Side-chain changes in an antibody Fv against PhoB

The starting design was an antibody Fv modelled against the bacterial phosphate regulon transcriptional regulatory protein PhoB. Its heavy chain sat mainly on a helical patch, and its light chain lay along the adjoining acidic loop.

Target sequence: MVYRGGKEILLNRHEFEILVYLASHPGWVRSKEQIYEAVWTEEVMDYENAVMWCISQLRKKLRNNPKRMPYIETVWGMGYKFNSGI

Starting design: VH: EVQLLESGGGLVQPGGSLRLSCAASGFTFSNFRMSWVRQAPGKGLEWVSSITKLGGLTYYADSVKGRFTISRDNSKNTLYLQMNSLRAEDTAVYYCARQPRPLGSPEESQPVWGQGTTVTVSS VL: QAVLTQPASLSASPGASASLTCTLRSGINVGGYSIYWYQQKPGSPPQYLLRYRSDSKKQQGSGVPSRFSGSKDASANAGILLISGLQSEDEADYYCMIYYSDGWVFGGGTKLTVL

H: and L: mark the binder's heavy and light chains, unprefixed residues belong to PhoB, and numbering is sequential along each chain. Every structure here, like every gain, loss or tie, was estimated by computation rather than measured.

H:Arg33, H:Leu57 and H:Tyr59 surrounded Glu17, while H:Lys53, H:Arg101 and H:Leu103 met Glu37. Along the loop, L:Tyr99 rested on Thr41 and Glu42, L:Arg51 paired with Glu43, and L:Lys57 lay against Met45.

Step 1 put asparagine in place of H:Gly56, and predicted affinity rose above that of the start. Glycine had no steady contact, and asparagine only grazed Val20, though H:Pro102 gained packing against Trp40. These contacts did not clearly explain the gain. The variant became the incumbent, the best design so far and the basis for further changes.

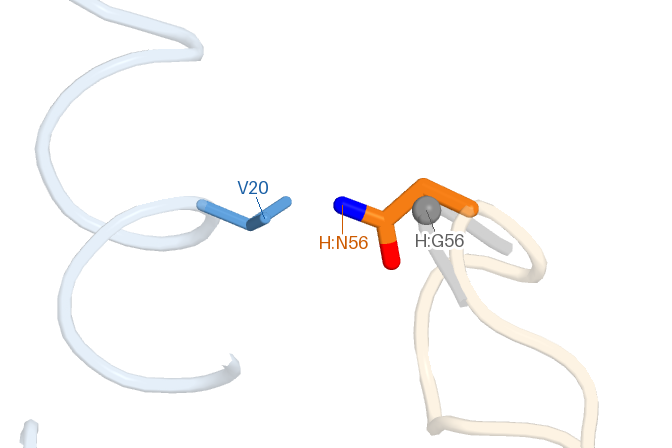
Asparagine (new, orange) in place of H:Gly56 (old, gray), with target residue Val20 in blue. In every panel, a dashed line is a polar contact in that particular model; the description keeps to bonds found in a majority of the models.

Step 2, arginine in place of H:Tyr59, was a large setback from the incumbent in predicted binding. Tyrosine had leaned on Arg13 and hydrogen-bonded to Glu17, whereas the variant could not be placed reliably. Losing that ring probably mattered, and a positive charge beside Arg13 may have added to the cost.

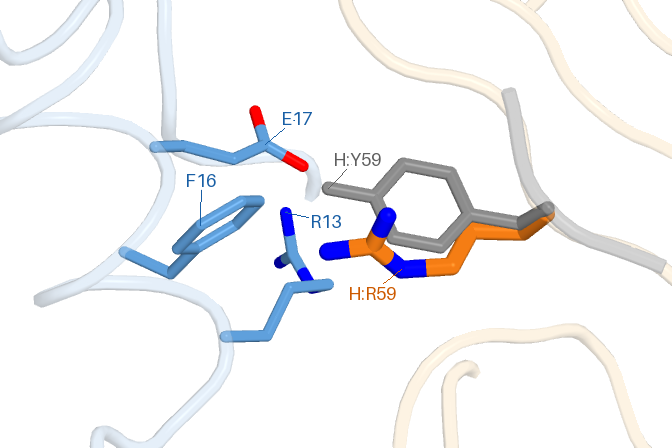
Arginine in place of H:Tyr59, overlaid on the earlier pose, with Arg13, Phe16 and Glu17.

Step 3 tested glutamate in place of H:Arg33, and modelled binding was far weaker than the incumbent's. Despite sitting near Arg13, the arginine had formed a salt bridge with Glu17, hydrogen-bonded to the Val39 backbone and touched Thr41. No dependable pose remained, plausibly because one acid now faced another.

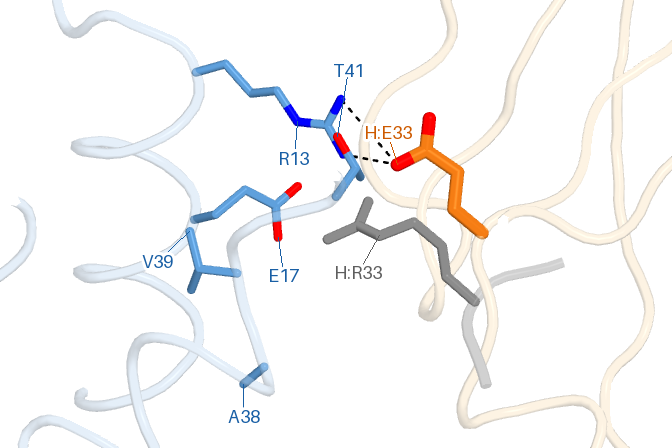
Glutamate in place of H:Arg33, with Arg13, Glu17, Ala38, Val39 and Thr41.

With proline in place of H:Leu103 in step 4, predicted affinity sank below the incumbent's. Leucine had covered Glu33, Tyr36, Glu37 and Tyr47, with a backbone hydrogen bond to Glu37. Proline merely brushed Tyr36, consistent with its shorter reach and lack of a backbone NH.

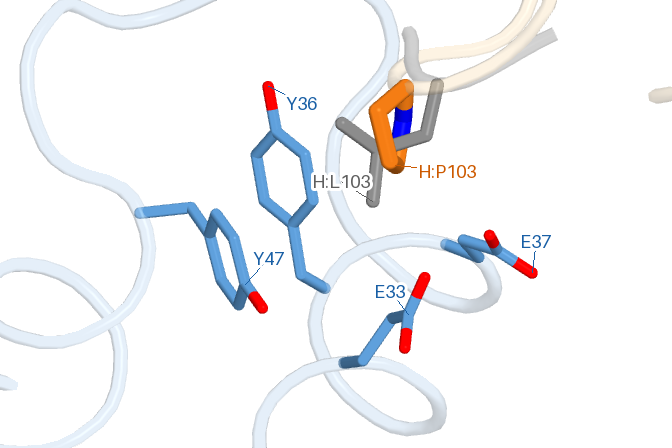
Proline in place of H:Leu103, with Glu33, Tyr36, Glu37 and Tyr47.

Step 5 combined glutamate in place of H:Arg33 with asparagine in place of L:Ser34, a large move backward in computed binding. The serine had only skimmed Glu42, and the variant had no trustworthy pose. Reversing the charge facing Glu17 had been very costly alone, so the asparagine could not be judged.

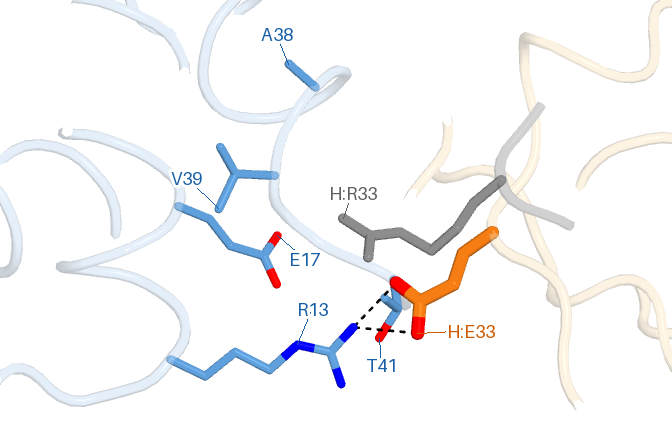
Glutamate in place of H:Arg33 in the paired change, with Arg13, Glu17, Ala38, Val39 and Thr41.

Step 6 assessed arginine in place of H:Leu57, and predicted binding was much weaker than the incumbent's. Leucine had nestled against Phe16, Glu17 and Val20, but the variant's placement was uncertain. This largely nonpolar patch probably had little tolerance for a long, charged side chain.

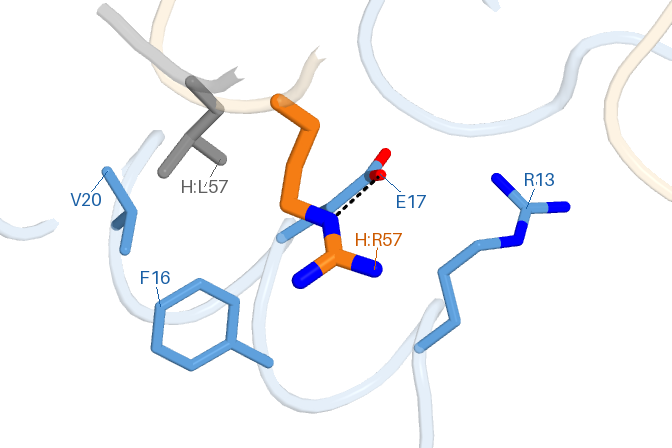
Arginine in place of H:Leu57, with Arg13, Phe16, Glu17 and Val20.

Step 7 put arginine in place of L:Tyr99, and expected affinity fell below the incumbent's. Arginine kept the tyrosine's contact with Thr41 but not with Glu42. H:Pro102 also left Trp40, and L:Arg53 lost a salt bridge to Glu42. Even beside an acid, a ring apparently served better than a positive charge.

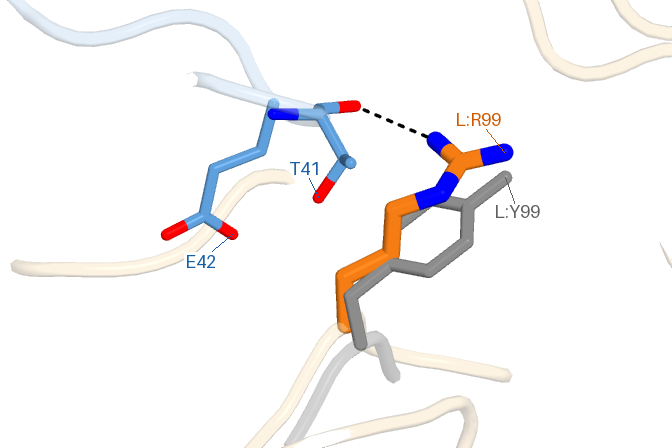
Arginine in place of L:Tyr99, with Thr41 and Glu42.

Step 8, arginine in place of L:Gly32, was neither a gain nor a loss in predicted binding. Glycine had no lasting contact, and arginine hardly reached Glu42, which lost its salt bridge to L:Arg53. The extra charge found no firm partner, and the incumbent stayed.

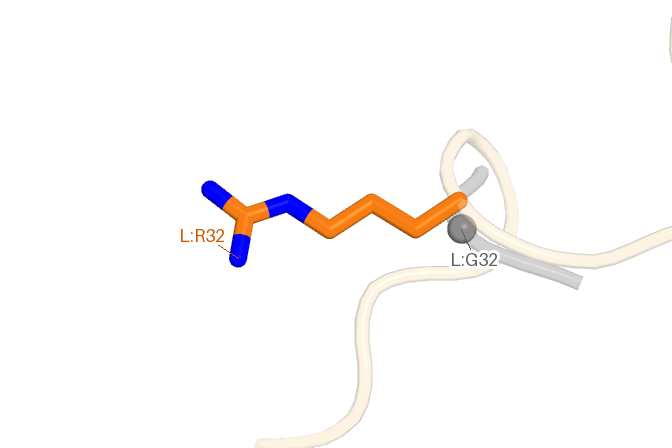
Arginine in place of L:Gly32, with no target residue near enough to draw.

Step 9 tested valine in place of H:Tyr59, and computed binding was far weaker than the incumbent's. No convincing pose emerged. Valine added no charge, so this result and step 2 together suggested that the tyrosine's own contacts with Arg13 and Glu17 mattered.

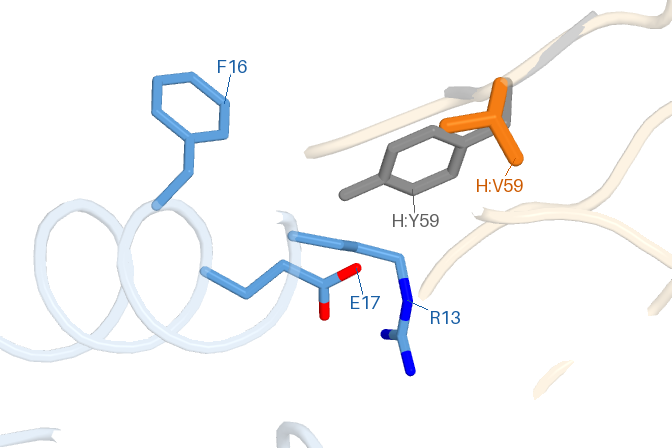
Valine in place of H:Tyr59, overlaid on the earlier pose, with Arg13, Phe16 and Glu17.

In step 10, with glutamate in place of H:Arg33 and glycine in place of H:Leu103, predicted affinity dropped far below the incumbent's. Both the salt-bridge partner of Glu17 and the side chain covering Tyr36 were gone, and the Fv could not be positioned with confidence. The glutamate alone could have accounted for that.

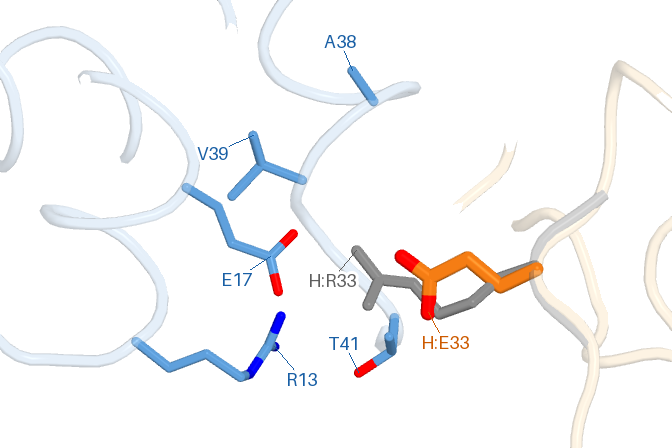
Glutamate in place of H:Arg33, overlaid on the earlier pose, with Arg13, Glu17, Ala38, Val39 and Thr41.

Step 11, isoleucine in place of L:Arg53, improved on the incumbent in modelled binding. A salt bridge to Glu42 gave way to packing along Glu43, Val44 and Met45, and L:Ser54 also reached Met45. Covering the loop's nonpolar stretch seemed worth more than the ion pair. This change was carried forward.

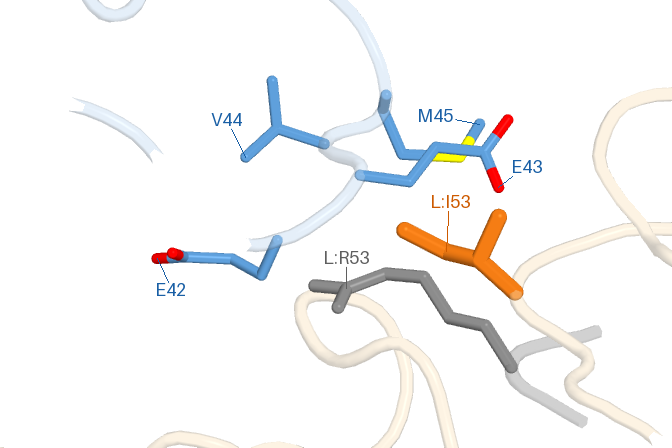
Isoleucine in place of L:Arg53, with Glu42, Glu43, Val44 and Met45.

Step 12 assessed arginine in place of H:Thr52, and predicted binding was far weaker than the new incumbent's. Threonine had scarcely met Glu17. Arginine formed a salt bridge to it but sat near Arg13, while H:Arg33 lost its own bridge, H:Tyr59 left Arg13 and L:Ile53 left Val44. The newcomer probably displaced a better partner and crowded positive charges together.

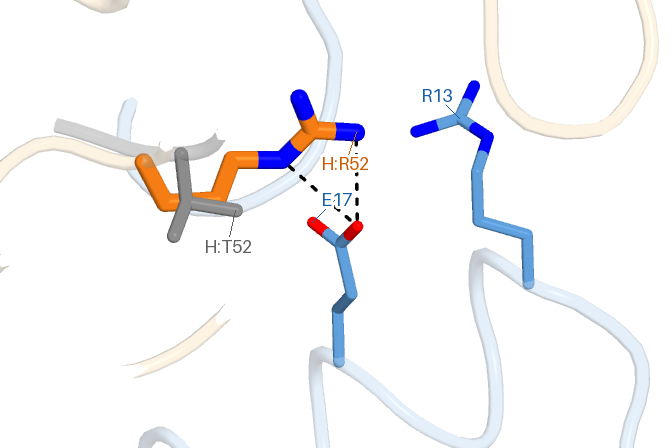
Arginine in place of H:Thr52, with Arg13 and Glu17.

Step 13 put histidine in place of H:Tyr59 and isoleucine in place of H:Leu103, and expected affinity sank far below the incumbent's. Histidine retained the contacts with Arg13 and Glu17. Isoleucine kept Glu33 and Tyr36 and traded packing on Glu37 for a backbone hydrogen bond, while H:Lys53 gained a bridge to Glu37. The contacts did not explain so large a loss, and neither change could be singled out.

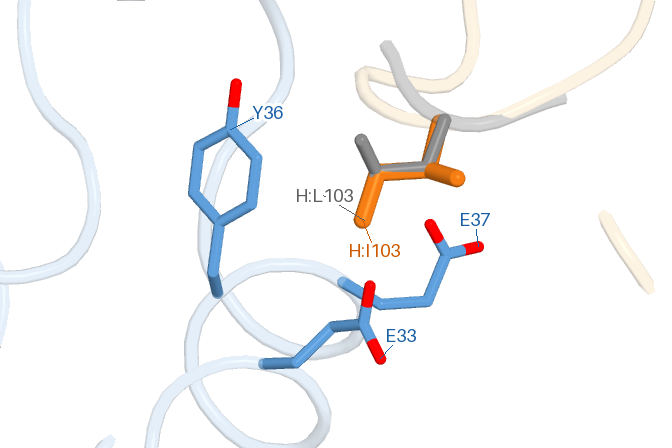
Isoleucine in place of H:Leu103, with Glu33, Tyr36 and Glu37.

Step 14, lysine in place of H:Arg33, was a setback in predicted binding. Lysine preserved the Glu17 salt bridge and hydrogen bonds to the Ala38 and Val39 backbone, but lost Thr41. H:Gln99 picked up Thr41 and H:Leu103 reached Tyr47, evidently without compensating. Arginine's longer reach and flat tip likely counted alongside its charge.

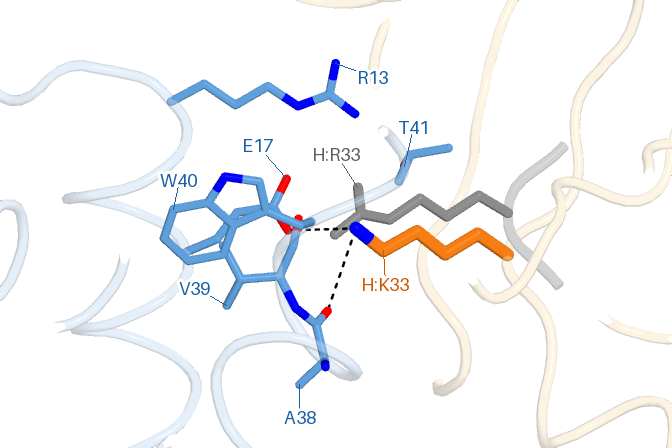
Lysine in place of H:Arg33, with Arg13, Glu17 and Ala38 through Thr41.

Step 15 tested aspartate in place of L:Ile53 with proline in place of L:Tyr99, and computed binding was much weaker than the incumbent's. The old side chains had together covered Glu42 through Met45, and the variant found no reliable pose. Repulsion from the acidic loop, loss of the ring, or both could have been responsible.

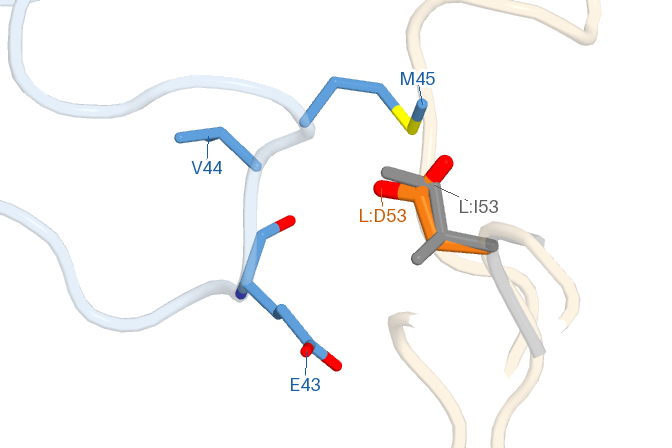
Aspartate in place of L:Ile53, overlaid on the earlier pose, with Glu43, Val44 and Met45.

With methionine in place of H:Asn56 and histidine in place of L:Ser34 in step 16, predicted affinity fell below the incumbent's. Methionine only brushed Val20 and Ser24. Where serine had grazed Glu43, histidine hydrogen-bonded to its backbone and lay against Glu42, which gained a hydrogen bond from L:Tyr36. However, H:Arg33 lost Ala38, and L:Ile53 lost Val44 and Met45. Those losses may have outweighed the gains, though neither change was isolated.

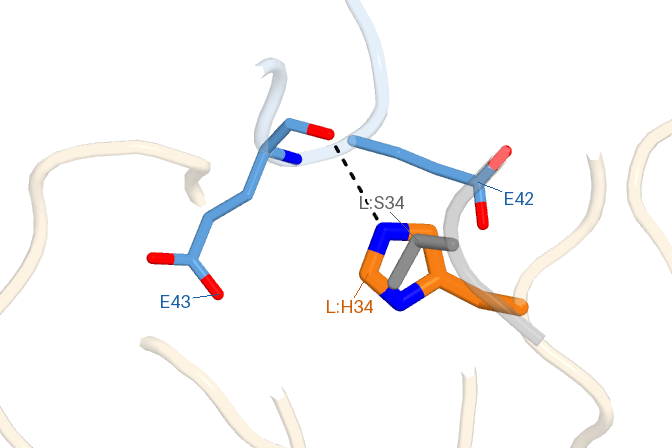
Histidine in place of L:Ser34, with Glu42 and Glu43.

Step 17, lysine in place of H:Ser109 plus asparagine in place of L:Ser34, was an improvement in modelled binding. Lysine formed a salt bridge to Glu43 from a position with no steady contact before. Asparagine packed against Glu42 and hydrogen-bonded to both it and the Glu43 backbone. L:Tyr36 also bonded to Glu42, and H:Lys53 and H:Pro102 gained contacts with Glu37, although L:Ile53 lost Val44. Better pairing with the loop's acids was a plausible cause, but the credit could not be divided. Both changes joined the incumbent.

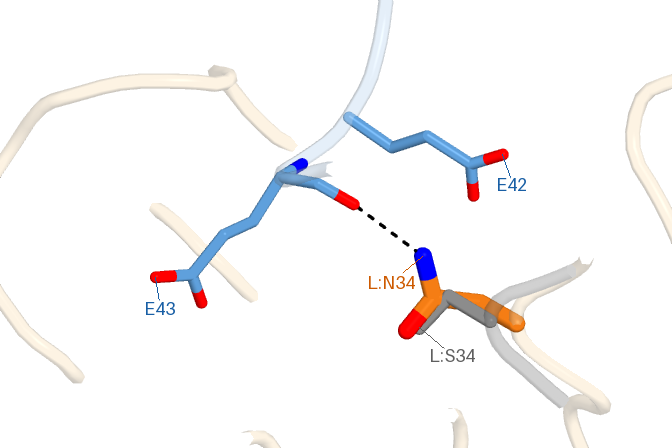
Asparagine in place of L:Ser34, with Glu42 and Glu43.

Step 18 assessed glycine in place of H:Leu103, and predicted binding was weaker than that incumbent's. Leucine's packing across Glu33, Tyr36 and Glu37 and its backbone hydrogen bond dwindled to a faint touch on Glu37. That acid also lost its H:Lys53 bridge and H:Pro102 packing, suggesting that leucine helped seat its neighbours.

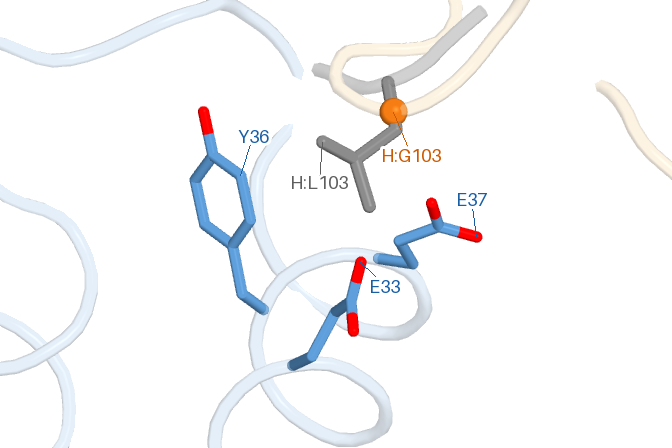
Glycine in place of H:Leu103, with Glu33, Tyr36 and Glu37.

The best design overall came from step 17 and carried H:Asn56, H:Lys109, L:Asn34 and L:Ile53. It was predicted to bind far better than the start, with moderate confidence in the modelled interface.

Final design: VH: EVQLLESGGGLVQPGGSLRLSCAASGFTFSNFRMSWVRQAPGKGLEWVSSITKLGNLTYYADSVKGRFTISRDNSKNTLYLQMNSLRAEDTAVYYCARQPRPLGSPEEKQPVWGQGTTVTVSS VL: QAVLTQPASLSASPGASASLTCTLRSGINVGGYNIYWYQQKPGSPPQYLLRYISDSKKQQGSGVPSRFSGSKDASANAGILLISGLQSEDEADYYCMIYYSDGWVFGGGTKLTVL

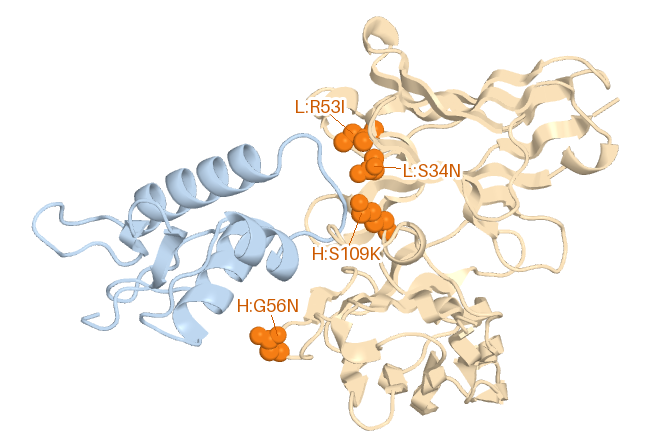
The final complex, with PhoB pale blue, the Fv pale orange and side chains that differ from the start as orange spheres.

On PhoB's helical patch, the predictions favored H:Arg33 to pair with Glu17, aromatic H:Tyr59 to span Arg13 and Glu17, and nonpolar H:Leu57 and H:Leu103 to cover the surfaces around Phe16 and Tyr36. H:Asn56 was preferred to glycine for unclear reasons. Along the loop, they favored hydrophobic L:Ile53 by Met45, the L:Tyr99 ring by Glu42, and the combination of positive H:Lys109 and hydrogen-bonding L:Asn34 at Glu42 and Glu43. They argued against an acid or a second arginine facing Glu17, against proline or glycine in place of H:Leu103, and against trading well-packed side chains for arginine merely because the surface was acidic.